# A minibinder against a UPF0033 domain

On the UPF0033 domain-containing protein of Gammaproteobacteria, the surface covered by this binder consists mainly of two helical stretches, with adjoining loops and the C-terminal tail. Leucine, methionine and phenylalanine side chains lie there among charged residues and histidines.

The target sequence is: MAMLFVFENVYPIVRKFMTKVAQIVDACGLQCPMPLLKMKQALHNISVGEVVELLATDAGSQKDVAAFAKLSGHDLLVSSEEEGVYRYRLRRTH

The starting minibinder has 86 residues: MEIETKLVKVGDDLYKVEIVKVDNPKREEYELWIKNLTKDEPGALFDAWKKNGKWVVAVGGGDEEISKASKEQLELALKIAEKVLN

Backbone model:
Amino acid sequence: MAMLFVFENVYPIVRKFMTKVAQIVDACGLQCPMPLLKMKQALHNISVGEVVELLATDAGSQKDVAAFAKLSGHDLLVSSEEEGVYRYRLRRTH
Amino acid sequence: MEIETKLVKVGDDLYKVEIVKVDNPKREEYELWIKNLTKDEPGALFDAWKKNGKWVVAVGGGDEEISKASKEQLELALKIAEKVLN
Repeated sequence: MAMLFVFENVYPIVRKFMTKVAQIVDACGLQCPMPLLKMKQALHNISVGEVVELLATDAGSQKDVAAFAKLSGHDLLVSSEEEGVYRYRLRRTH
Repeated sequence: MEIETKLVKVGDDLYKVEIVKVDNPKREEYELWIKNLTKDEPGALFDAWKKNGKWVVAVGGGDEEISKASKEQLELALKIAEKVLN
């Protein structure tokens, strides 16, 4: 049993949860749609497979970012909130 | 970056549209953030540009426009784009 929970399968999961991002977008203090627009611009500037991290303080960003990921087909890997700061990580898929 | 805001009614629904001109040297292009104010739905972001003198819309994020938006969503976005950009 032990070694068949194999090193390779763990690596993709661990990489998903680590803070390895190609670009960080600080949109704190901005109201919608600005966080979304800045995130989209950053996604365009990175390679397919790479990740953008978006930081925002507008609570409305949660629904908008989730909808954007769904409609665009990009992967929403992280959506969390800490002390009034919302953190999103999106992986460019195309 | 300048945002223009417009209100547009389509059928029974009222929409808020945030319009941002995109700095694209290849074409006249806009980002449209479209929020249905009549329903509790998140806003949706579309690209809009002119092709052969007519507006077209897509949900973008790269050079090739690949979208999970339904045909109905794209048709609505186009109708709104034609109302707010002309």

All the structures described here are computed models, and the binding outcomes are predicted from them rather than measured. Each design makes one substitution in the binder and is compared with the parent sequence, meaning the best design up to that point.

## The helical face

Design 1 makes the substitution A69W in a binder loop, where alanine only grazes target Leu71. The variant is predicted to engage the target less strongly than the parent sequence does. It cannot be placed reliably on the target, so its contacts are unknown, but the indole may be too bulky for this loop.

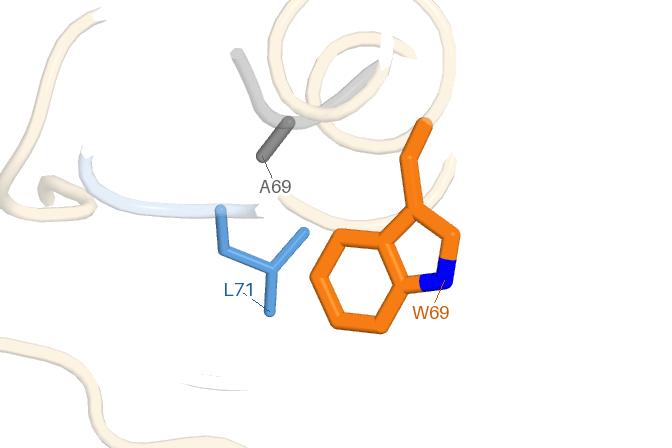
A69W near target Leu71, overlaid on the parent's pose, with the old side chain gray, the new one orange and target residues blue. Throughout, dashed lines are the polar contacts of just the one model drawn; only those that persist from model to model count as bonds in the text.

Design 2 introduces W33V in the binder's third strand, where tryptophan rests against target Cys32, Pro33 and Asp64. In the model, this makes the binder neither appreciably tighter nor looser, and the parent sequence stands. Valine retains target Pro33 and meets Leu36 and Leu37, so new hydrophobic contact may compensate for the missing ring.

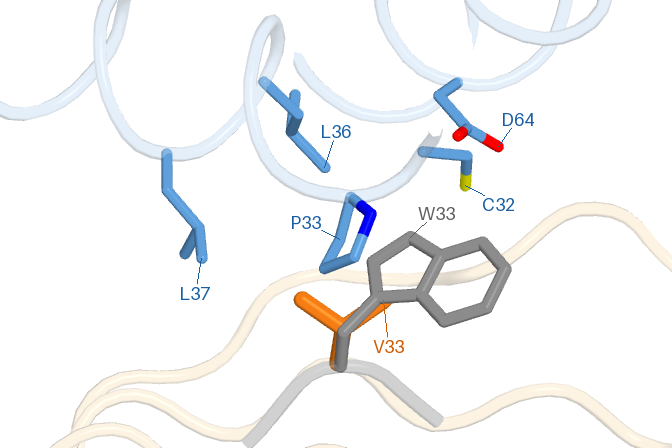
W33V with target Cys32, Pro33, Leu36, Leu37 and Asp64.

In design 3, E31K replaces a glutamate on the same strand that touches target Leu37 and forms a salt bridge with target Lys40. Adding it is expected to make binding far weaker. No dependable arrangement of the complex emerges. The likely cause is charge reversal, which turns attraction to target Lys40 into repulsion.

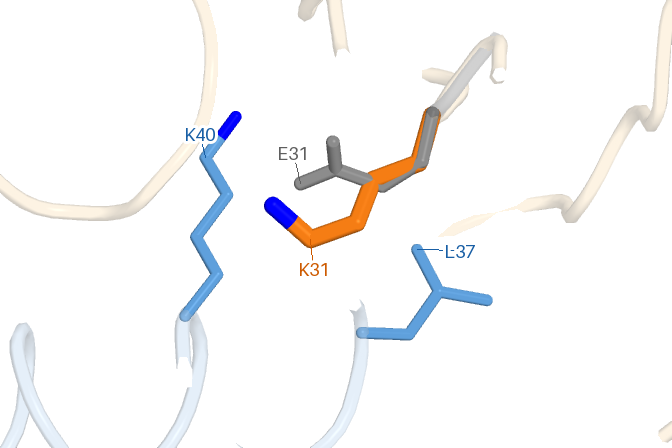
E31K overlaid on the parent's pose, with target Leu37 and Lys40.

## Target Leu71 and the C-terminal tail

Design 4 carries I66K, at a binder loop position where isoleucine lies against the target's terminal His94. Predicted binding goes up, and this design becomes the parent sequence. Lysine keeps the same partner, while binder Gly61 gains a backbone hydrogen bond to target His74 and binder Asp63 reaches target His94. Replacing a β-branched side chain with a flexible one may let the loop settle more comfortably.

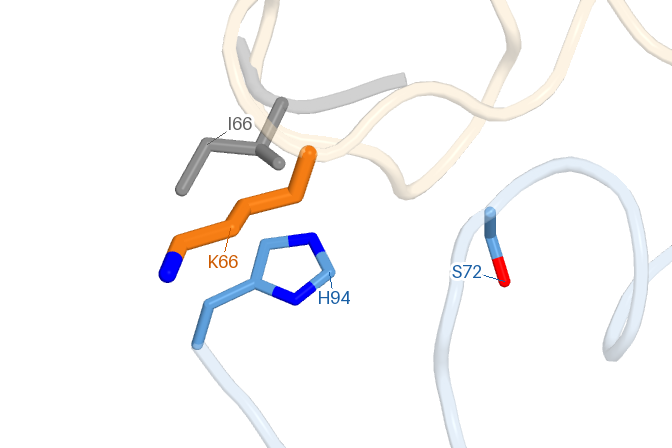
I66K with target Ser72 and His94.

Design 5 places A44I in the binder's fourth strand, where alanine scarcely reaches target Leu71. With this substitution, the computed result is a large improvement in binding, and A44I joins I66K in the parent sequence. Isoleucine now sits against target Leu71, probably burying hydrophobic surface that a methyl group leaves open. Binder Trp33 also gains a hydrogen bond to target Asp64. The improvement comes even though binder Leu45 loses target Phe68 and the loop contacts gained in design 4 disappear.

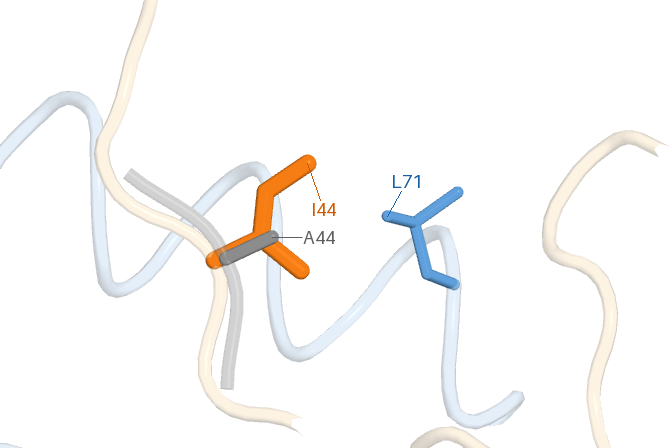
A44I with target Leu71.

Design 6 makes V59Q, changing a binder loop valine nestled against target Phe68, Leu71 and Ser72. The prediction is a far poorer binder than the parent sequence. Glutamine keeps target Leu71 and Ser72 but gives up Phe68, and binder Lys68 parts from target Gly73. A polar amide probably sheds water at too great a cost in this largely hydrophobic spot.

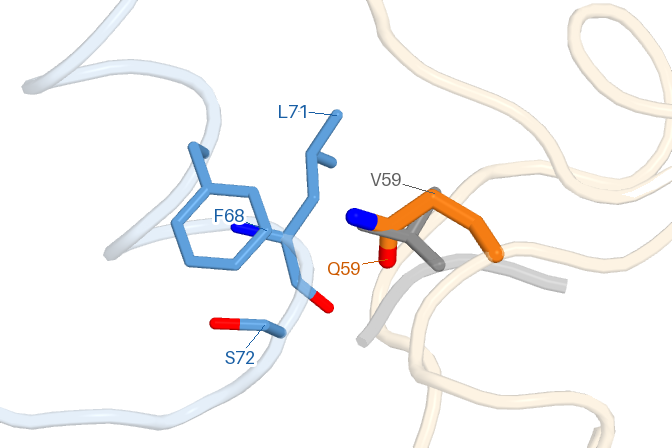
V59Q with target Phe68, Leu71 and Ser72.

## The loop after the binder's fourth strand

Design 7 introduces G60T at a glycine with only marginal contact to target Phe68, Ser72, His74 and His94. The variant is modeled to engage the target about as strongly as the parent sequence does, and is not retained. Threonine leans on target His94, but contact with a chain terminus, which is often mobile, may be worth little.

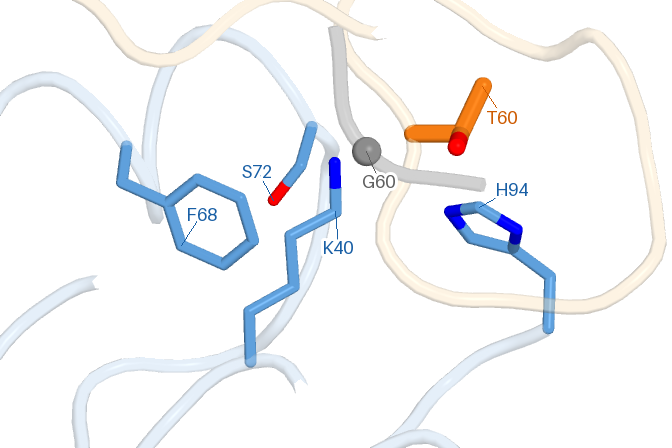
G60T with target Lys40, Phe68, Ser72 and His94.

In design 8, V59Y replaces the valine that meets target Phe68, Leu71 and Ser72. By prediction, this makes a much looser binder than the parent sequence. Tyrosine still touches target Leu71 and Ser72 and hydrogen-bonds to the Phe68 backbone. Target Lys40 gains a hydrogen bond to the backbone of binder Gly60 but loses contact with binder Leu45. Together with V59Q, this suggests that the site needs compact nonpolar packing, for which added hydrogen bonds are no replacement.

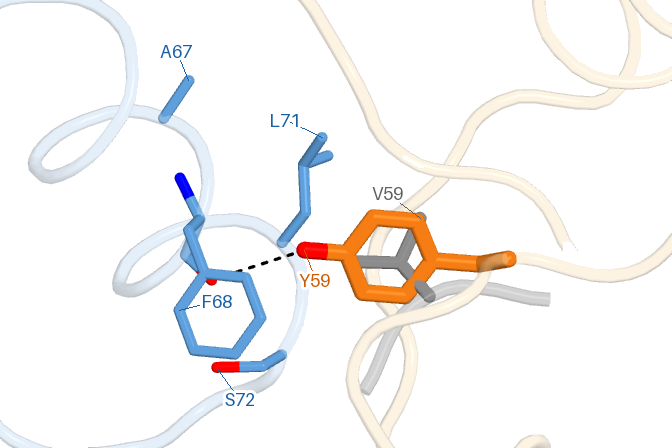
V59Y with target Ala67, Phe68, Leu71 and Ser72.

Design 9 carries G61Q, where glycine just brushes target Lys40 and His44. Adding it is expected to make binding little different, so the parent sequence is unchanged. Glutamine hydrogen-bonds to target His44 and also touches target His94. The new bond may simply replace those that both side chains would otherwise make with water.

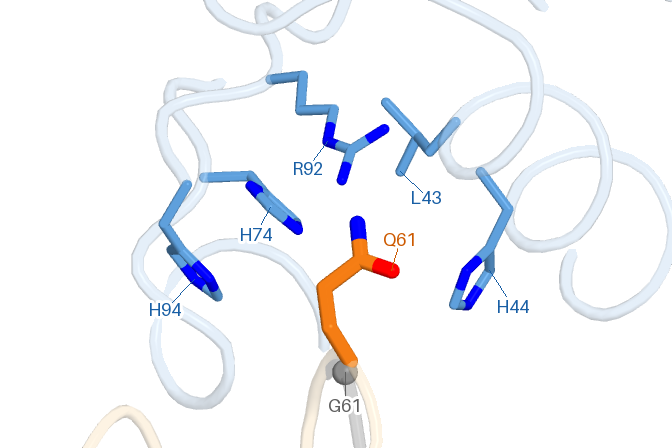
G61Q with target Leu43, His44, His74, Arg92 and His94.

Design 10 makes G61L at the same glycine, with its faint contact to target Lys40 and His44. Computed binding goes up, and G61L is carried forward with I66K and A44I. Leucine fits among target Lys40, Leu43, His44, His74 and Arg92, and the backbone of binder Gly60 hydrogen-bonds to target Lys40. Although most of these neighbors are polar, histidine rings and the carbon chains of lysine and arginine offer surfaces that leucine can plausibly bury.

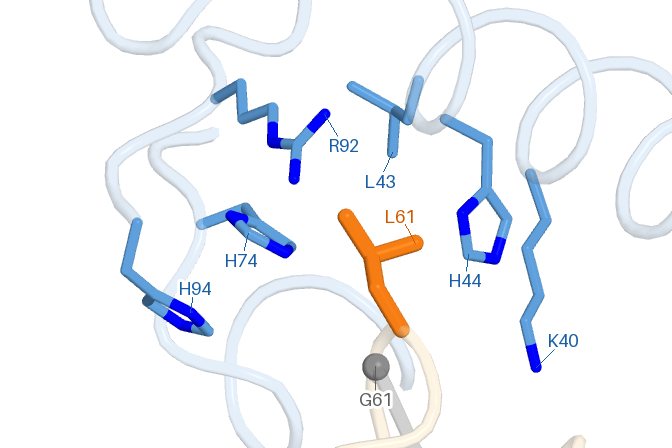
G61L with target Lys40, Leu43, His44, His74, Arg92 and His94.

## Along the target from Pro33 to His44

Design 11 introduces E18V in the binder's second strand, where glutamate touches target Pro33. Were the binder to take it on, the predicted result would be essentially no change in binding, and glutamate stays. Valine touches the same proline, suggesting that this contact does not depend on charge.

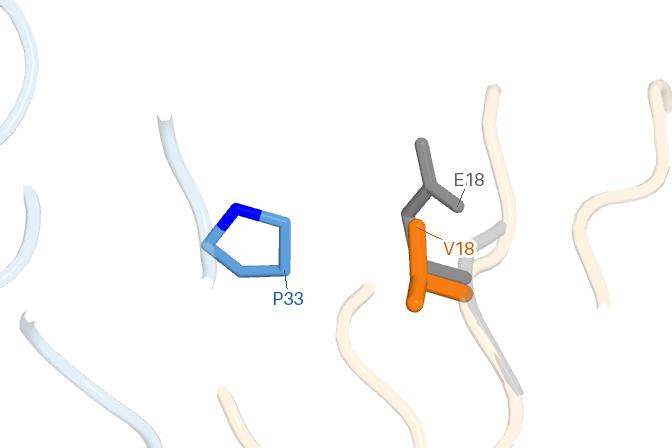
E18V with target Pro33.

In design 12, L61V replaces the leucine lying among target Lys40, Leu43, His44, His74 and Arg92. The model indicates a poorer binder than the parent sequence. Valine makes only glancing contact with target His74, Arg92 and His94. It is one carbon shorter and branches nearer the backbone, so this position appears to require reach as well as hydrophobicity.

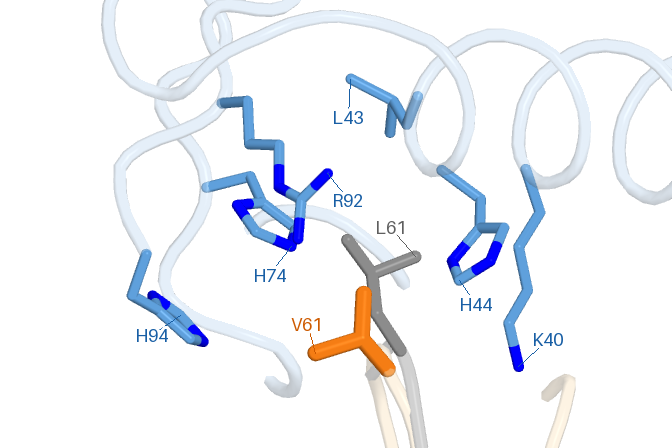
L61V with target Lys40, Leu43, His44, His74, Arg92 and His94.

Design 13 places L45F in the binder's fourth strand, where leucine contacts target Leu36, Leu37 and Lys40. The variant is predicted to engage the target less strongly than the parent sequence does. Phenylalanine keeps those partners and adds target Pro33, but binder Trp33 loses its hydrogen bond to target Asp64. The larger ring may crowd the nearby tryptophan.

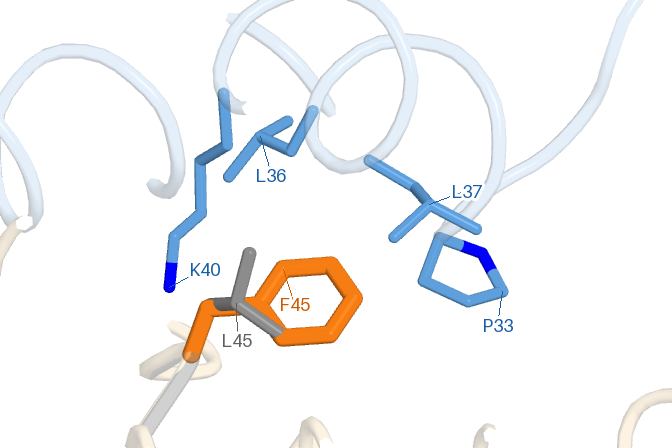
L45F with target Pro33, Leu36, Leu37 and Lys40.

Design 14 makes I3R near the binder's N-terminus, where isoleucine rests on target Met34. This is expected to make a far looser binder than the parent sequence. Arginine finds no lasting partner and the binder shifts on the target, separating binder Met1 from target Met34 and binder Leu61 from target His74. The isoleucine may therefore be a hydrophobic anchor that helps orient the whole binder.

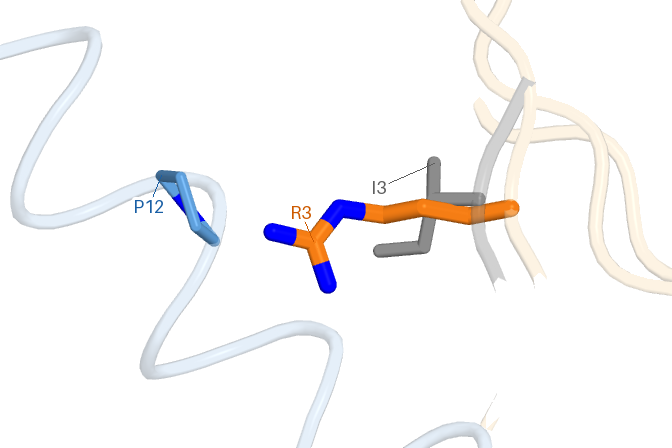
I3R with target Pro12, the parent binder overlaid on the variant's pose.

## The binder loop around Lys66 and Lys68

Design 15 carries K66L, replacing the lysine beside target His94. Adding it should leave predicted binding about the same, and lysine is kept. Leucine also touches target His94. Positive charge thus seems dispensable here, and the earlier benefit of I66K may owe more to removing isoleucine, although the parent sequence has changed in between.

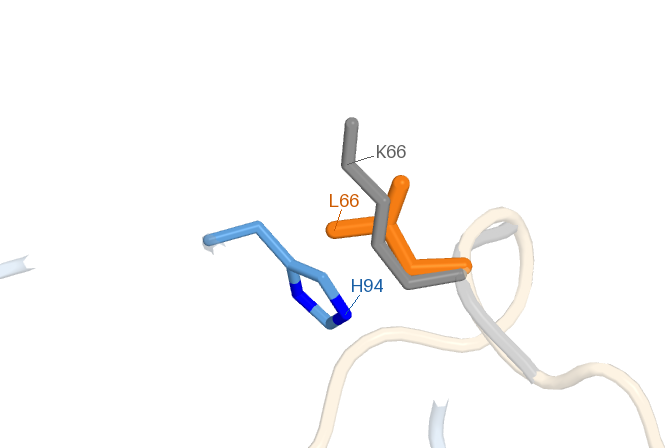
K66L with target His94.

Design 16 introduces K68W at a lysine that lies against target Leu71 and Gly73 and shares a backbone-to-backbone hydrogen bond with that leucine. Modeled binding goes down sharply. The variant's placement is too uncertain for contacts to explain the loss. Tryptophan could in principle make the same backbone bond, but its bulk may prevent the necessary close approach.

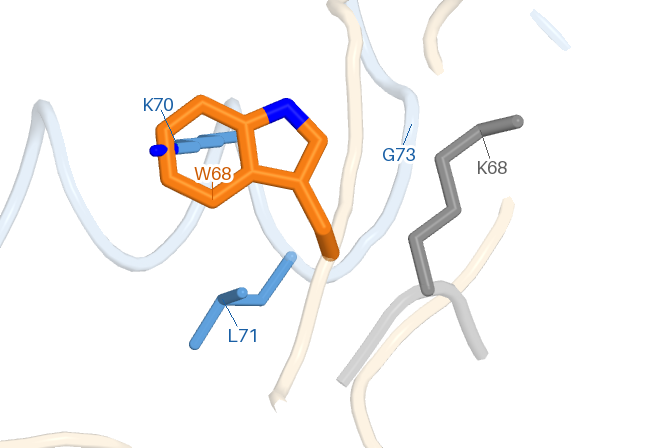
K68W overlaid on the parent's pose, with target Lys70, Leu71 and Gly73.

In design 17, K66R changes the lysine that contacts target His94. The computed result is no real change in binding, and the parent sequence stands. Arginine maintains the contact, consistent with a position that accepts several side chains lacking a β-branch.

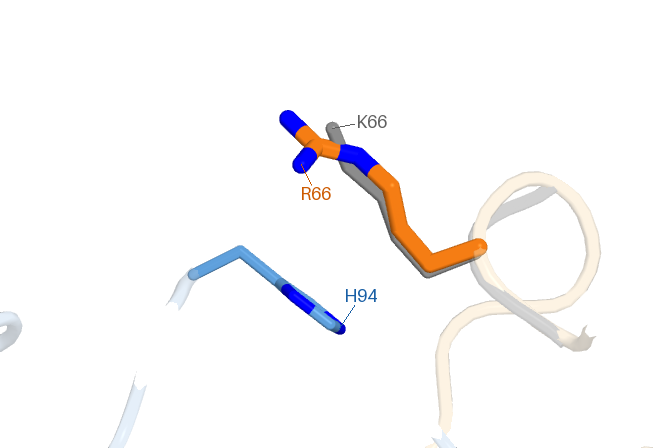
K66R with target His94.

## The whole interface

The best sequence overall is design 10, which combines A44I, G61L and I66K. Its interface is modeled with confidence, and it is predicted to bind far better than the starting design.

Its sequence is: MEIETKLVKVGDDLYKVEIVKVDNPKREEYELWIKNLTKDEPGILFDAWKKNGKWVVAVGLGDEEKSKASKEQLELALKIAEKVLN

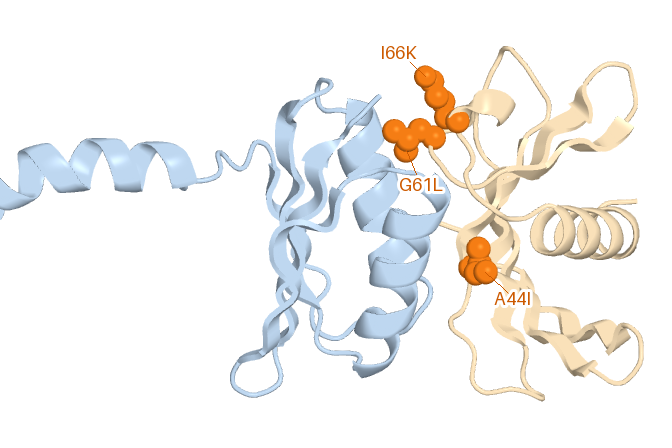
The final complex, with the target pale blue, the binder pale orange and the side chains that differ from the start as orange spheres.

The predictions favor a binder that meets this target with aliphatic side chains of well-matched size. Binder Ile44 and a compact Val59 cover target Leu71, binder Leu45 lies across target Leu36 and Leu37, and binder Ile3 holds target Met34. At binder position 61, leucine reaches the patch around target Leu43 and His74 and fares better than glycine, glutamine or valine.

Among polar contacts, the models favor an acidic residue at binder position 31, facing target Lys40. The best design also has a backbone bond from binder Lys68 to target Leu71, and salt bridges from binder Asp47 and Asp40 to target Lys40 and Lys63, respectively, although neither aspartate is varied here. Binder positions 18 and 33 accept valine in the sequences tested, and position 66 accepts lysine, arginine or leucine, with isoleucine less favored.

The predictions argue against positive charge at binder positions 3 and 31, glutamine or tyrosine at 59, phenylalanine at 45, and tryptophan at 68 or 69. They favor filling open space beside the target's nonpolar surfaces while preserving the close fits and charge pairing already present.